Substitutions in a minibinder against cerato-platanin

The target is cerato-platanin from Tuberaceae: MYSPKTLLLAFAGLTTTATVLAEEVQSSAAYDHVYDIPELSTLDLACSNGAAGLSSTFGFDRISDLPGYPLVGAIEKVEGWGSLSCSRCYRVTNKQGGQTINIIAVDHADTGLVLSLSALDQLTGGQGKLLGRVDVKYEEVGGSECGL

The starting binder is: SLSPEEEAELEALKKEFEKFMIKTKAKGGKQGMIKFVKEHPDLATKYINLALKKAGKLKKFKKKAEAFLKDPDKANDKLLLVVFRA

This is the structural model for those sequences.
């Protein structure tokens, strides 16, 4: 006779399958030229200071101090100031064509990613302004992939 | 350098600033400190002065700190970078 407690244990087994699919996110990427201004102060960004902040953790005072600049952008995983998703490295793949870049998250975006125009151009073969926004997938990778 | 009491006070002020940033949904550290000076000038004054003292930069930034605390629109990036690293 099967007990109700045994059925609850079976549900616990299903949670392990979901973790395999959780790392890659389907999203979109646009651009903002503000991130192409090398003198942009990191103090103007959501990832300015705090526990994972660019200035407080790494001493990066200007956006151009970041390794791999201009491969930077805002991301939806950064919900605002103090986000633990700040200063993380993301591998971003253009779903059309398969081009891939690694970017450092520096700011909050409401939806998707908002990259430097230079980064979106690398992702689109120079078509960042023309396309405006492209479908991407992204995943967090180790900070060393961004030179952190 | 700061006394143990001053270190504890600076740490408490950092926590007050963090609570303020979350509560007001400030977009970044500079905007947040400008608002903090406007809404909590006594706490901001103590925070900035203790941070500068800890960094050994109090004399260097005295006039810029006074100008900012008197008029929050006179925020200075070099001052704030020192404060936030303390």

Every structure here is predicted, and every binding outcome is inferred from those predictions rather than measured.

1. What happens if the binder takes E18V and G28D? E18, in helix 1, rests against target W81, while loop residue G28 brushes target L43, L45, S48 and W81. The candidate is far inferior to the start by the score. No reliable bound arrangement emerges. Aspartate may crowd the loop, or valine may reach the tryptophan poorly, but their effects cannot be separated.

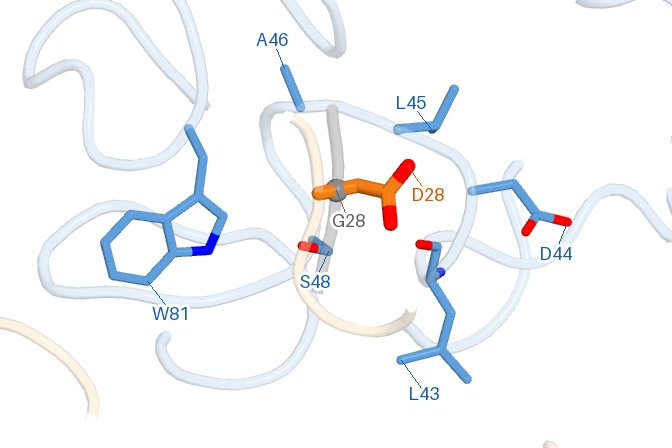
Binder G28D, with the old residue gray and the new orange, is shown with target L43, L45, S48 and W81 in blue. Only one of the repeated predictions is pictured each time, with dashes for its possible hydrogen bonds; the text follows the consensus of the predictions, so the two can differ.

2. How do D77N and L81T fare in the binder's helix 5? D77 lies against target L43, and L81 against target L43 and D61. The pair is predicted to improve binding and enters the running best. N77 only grazes target S41 and L43, while T81 keeps the D61 contact. Removing a negative charge near an acidic patch may help, though neither substitution is tested alone.

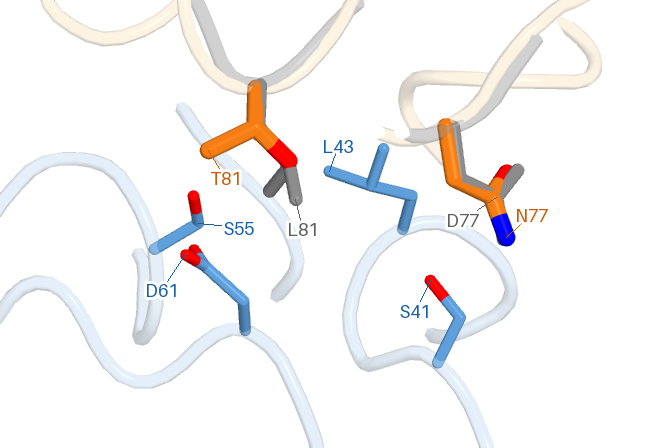
Binder D77N and L81T are shown with target S41, L43, S55 and D61.

3. What about G29A with K30Y in the binder's helix 2? Both original residues form backbone hydrogen bonds to the backbone of target L43. G29's backbone also bonds to target S48, and K30 leans on L43. The modelled interaction gets weaker. These contacts all survive, but binder F84 parts from target N49, perhaps reflecting a small shift in fit.

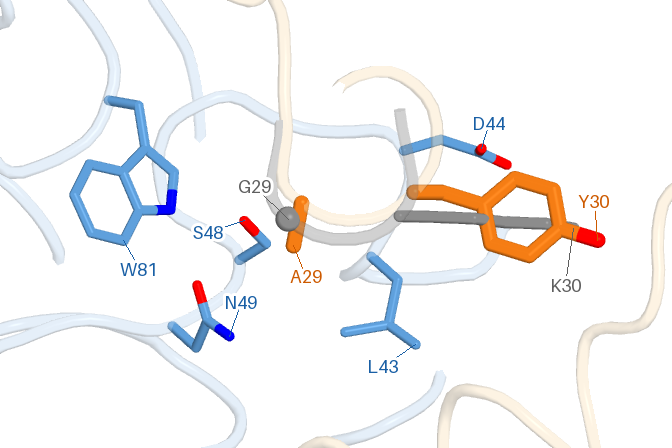
Binder G29A and K30Y appear with target L43, D44, S48 and N49.

4. What does isoleucine do in place of binder K30, which lies against target L43 and bonds to its backbone? K30I is predicted to impair binding severely. Both interactions persist, so the contacts do not explain the result. Losing a positive charge near target D44 may matter, as may isoleucine's branching close to the helix backbone.

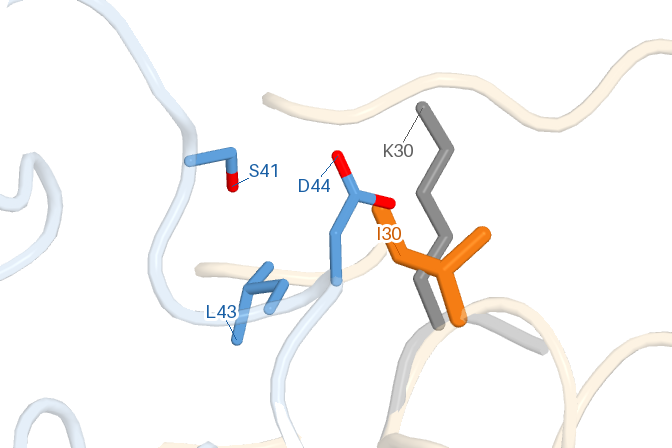
Binder K30I is shown with target S41, L43 and D44.

5. And K30Y alone, replacing the same binder lysine beside target L43? By the score, it is far inferior to the running best. Tyrosine keeps the backbone bond and the packing, again leaving no clear cause. The penalty is smaller with G29A in candidate 3, which suggests that alanine helps, at least alongside this tyrosine.

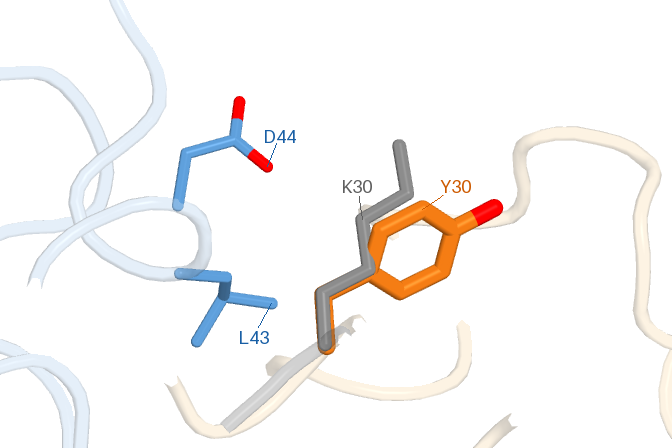
Binder K30Y is drawn beside target L43 and D44.

6. What follows from adding aromatic rings to the binder through M21Y and G29F? M21 sits against target W81, and G29 bonds through its backbone to target L43 and S48. The modelled interaction gets much weaker. The binder has no dependable placement. A ring plausibly cannot fit at position 29, where the backbones meet, although tyrosine may contribute too.

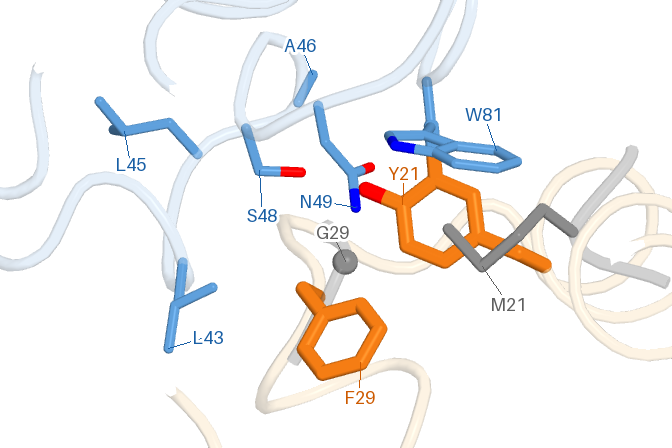
Binder M21Y and G29F appear with target L43, S48, N49 and W81.

7. What does the charge reversal R85E do? In the running best, binder R85 lies against target G59, hydrogen-bonds to its backbone and forms a salt bridge with target D61. The substitution is predicted to diminish binding. Glutamate finds a hydrogen bond to target S55 but gives up arginine's contacts and puts a negative charge near D61. Attraction has probably become repulsion.

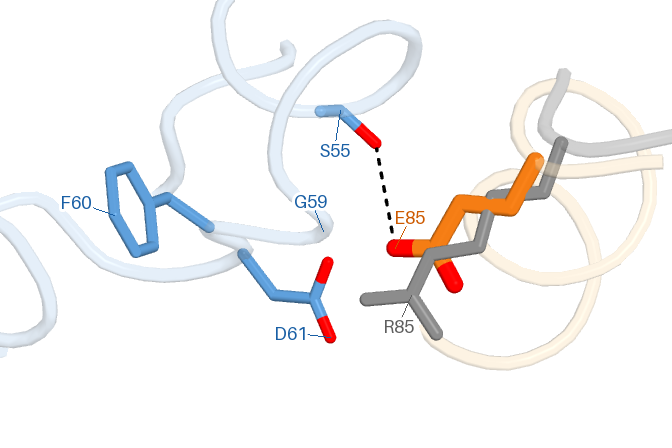
Binder R85E is shown with target S55, G59, F60 and D61.

8. How does the binder respond to G29R with F84Y? G29 supplies backbone bonds to target L43 and S48, while F84, in helix 5, touches target L43 and N49. Predicted binding is sharply impaired. The complex is too uncertain to read contacts from. Arginine may be too bulky at position 29, as suspected for phenylalanine, but the added hydroxyl at 84 could share the blame.

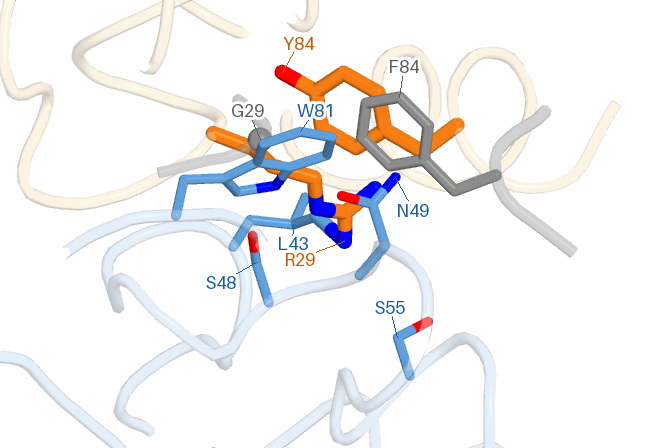
Binder G29R and F84Y are drawn with target L43, S48, N49 and S55.

9. Suppose the binder takes M21W and R85H: what then? M21 contacts target W81, and R85 engages target G59 and D61. The candidate proves far inferior by the score. It settles into no convincing position on the target. Histidine, shorter and mostly neutral, is unlikely to preserve the salt bridge, and tryptophan may crowd position 21.

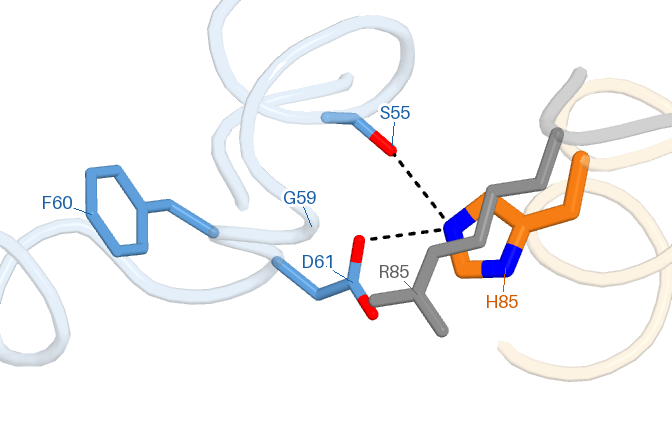
Binder R85H appears with target S55, G59, F60 and D61.

10. What if arginine changes places in the binder, through M21R and R85G? At stake again are methionine's contact with target W81 and arginine's bonds to target G59 and D61. The pair is predicted to diminish binding greatly. No trustworthy complex results. Glycine cannot make a salt bridge and tends to loosen helices, while a charge at 21 may be a separate cost.

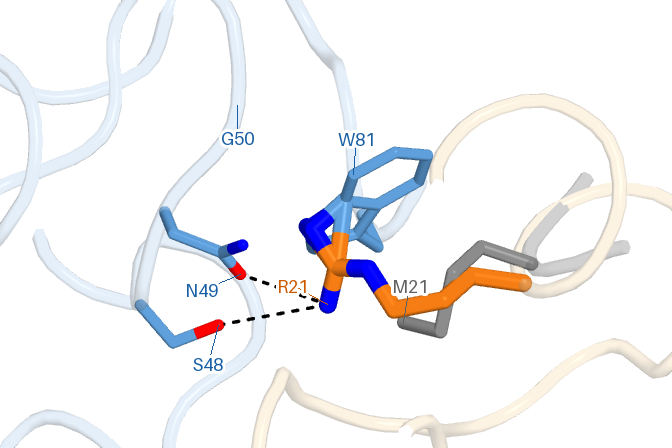
Binder M21R is shown with target S48, N49, G50 and W81.

11. What comes of F84D, which replaces the binder ring lying against target L43 and N49 with a small acid? The modelled interaction becomes far weaker. Aspartate touches and hydrogen-bonds to N49, and binder K30 gains a salt bridge with target D44, but position 84 loses L43. New polar bonds apparently do not repay the loss of hydrophobic cover on that leucine.

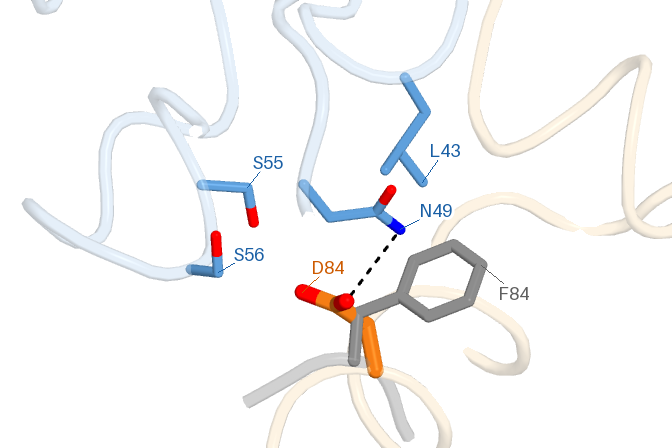
Binder F84D is drawn with target L43, N49, S55 and S56.

12. How do the hydrophobic substitutions K30L and T81F play out? Binder K30 meets target L43, and binder T81 meets target D61. The score is about level, and the running best stands. L30 retains the packing and backbone bond, F81 reaches target L43, S55 and D61, and binder N77 settles against L43. Added packing might offset the loss of lysine, or both substitutions might be nearly neutral.

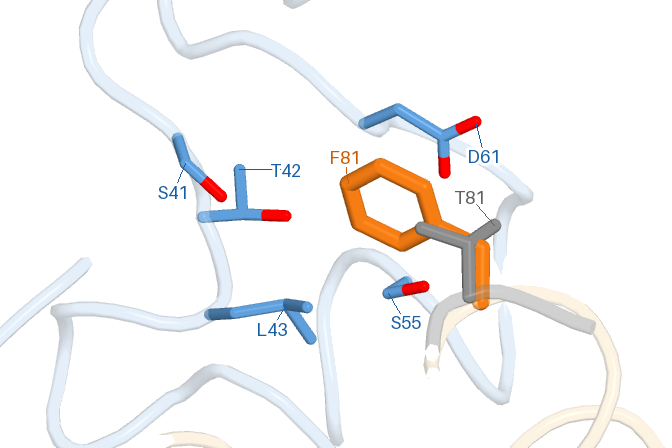
Binder T81F appears with target L43, S55 and D61.

13. What is the effect of F20H with G29A? Binder F20, in helix 1, has no consistent target contact, while G29 makes its backbone bonds to target L43 and S48. This candidate is superior by the score and becomes the running best. H20 likewise has no regular partner, and A29 keeps the bonds. Binder K30 gains a salt bridge with target D44, while binder F84 leaves target N49. Alanine may steady helix 2 while remaining small enough to fit. That agrees with candidates 3 and 5, though H20 may also contribute.

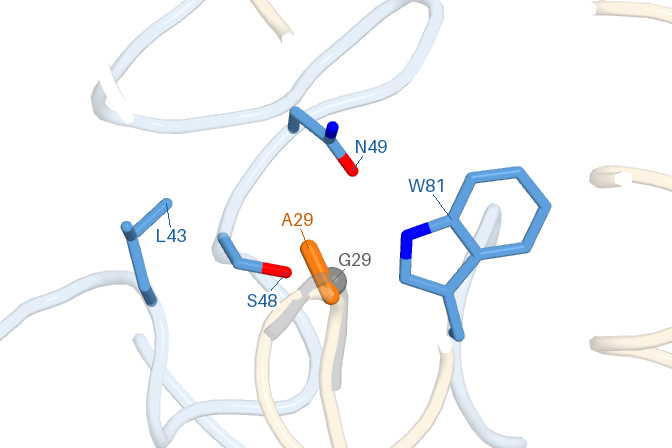
Binder G29A is shown with target L43, S48, N49 and W81.

14. Where do E18I and T81W lead? Binder E18 rests on target W81, while binder T81 now only skims target L43 and D61. Together they are predicted to impair binding heavily. I18 keeps its contact, and the binder's new tryptophan touches target L43, S55 and D61, but binder R85 loses its hydrogen bond to target G59. The large ring may displace the arginine, although a cost from isoleucine cannot be excluded.

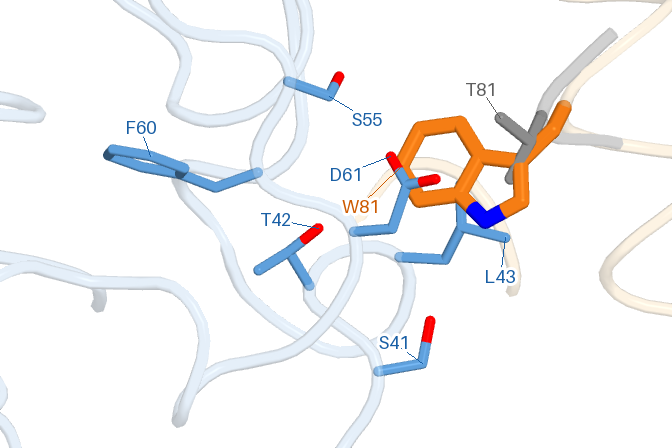
Binder T81W is drawn with target L43, S55, F60 and D61.

15. What does I22F do, at a position in the binder's helix 1 with no lasting target contact? It is predicted to boost binding and joins the running best. F22 now lies against target W81, alongside binder E18 and M21. The longer aromatic side chain probably spans a gap that isoleucine leaves open.

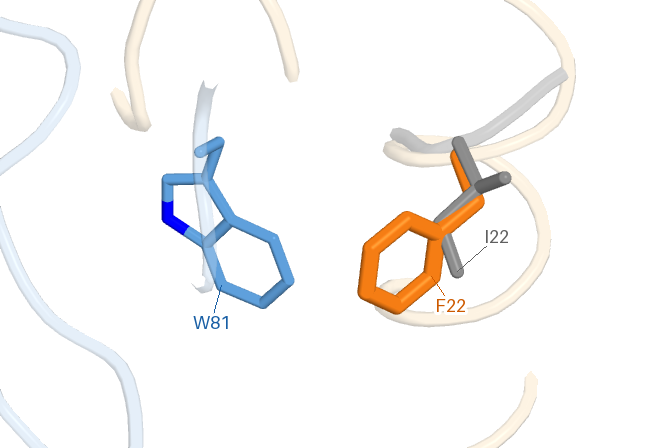
Binder I22F appears with target W81.

16. How do G28F and L80I fare? Binder G28 lightly touches target L43, L45, A46, S48 and W81, and binder L80 just reaches L43. The modelled interaction gets much weaker. No bound arrangement can be trusted. As with G28D, a side chain may obstruct a loop that needs glycine's size or flexibility, but neither candidate isolates that position.

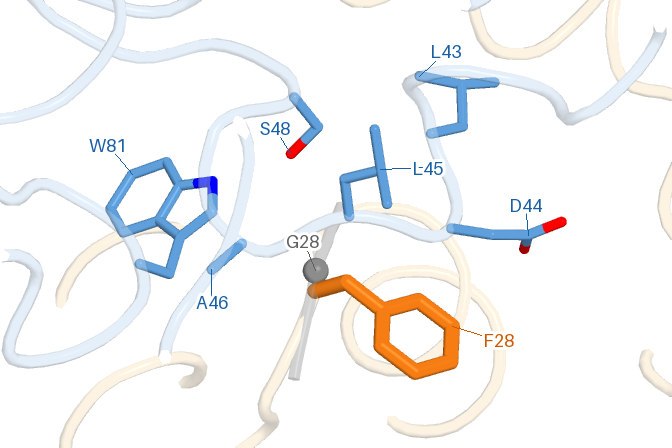
Binder G28F is shown with target L43, L45, A46, S48 and W81.

The best design overall is candidate 15, which carries F20H, I22F, G29A, D77N and L81T and is far superior to the start by the score. Its sequence is: SLSPEEEAELEALKKEFEKHMFKTKAKGAKQGMIKFVKEHPDLATKYINLALKKAGKLKKFKKKAEAFLKDPDKANNKLLTVVFRA

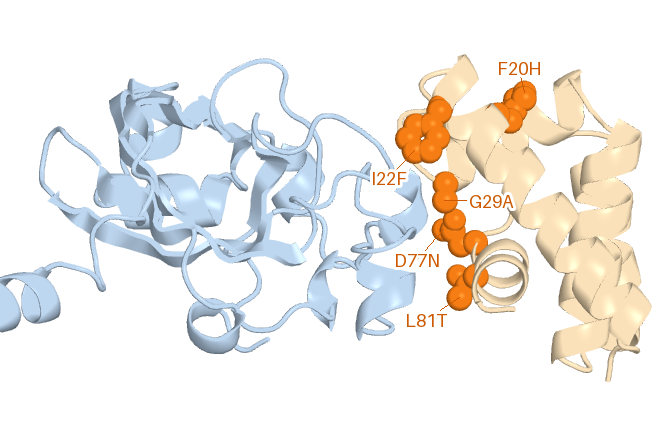
The final complex shows the target in pale blue and the binder in pale orange, with side chains that differ from the start as orange spheres.

The predictions favor a binder whose backbone comes close to the target's, with K27 bonding to target A46, A29 to target L43 and S48, and K30 to L43. Small residues suit this stretch: glycine at 28 and alanine at 29. Lysine at 30 both covers L43 and pairs with target D44. On binder helix 1, E18, M21 and an aromatic F22 gather against target W81. On helix 5, hydrophobic F84 covers target L43, and long, positive R85 engages target G59 and D61. The neutral polar residues N77 and T81 are favored as a pair.

In the binder, the predictions disfavor acids at 84 or 85 and isoleucine or tyrosine at 30. Larger residues at 28 or 29, tryptophan at 81 and the tested replacements of E18 and M21 also look risky, though that evidence comes only from paired substitutions.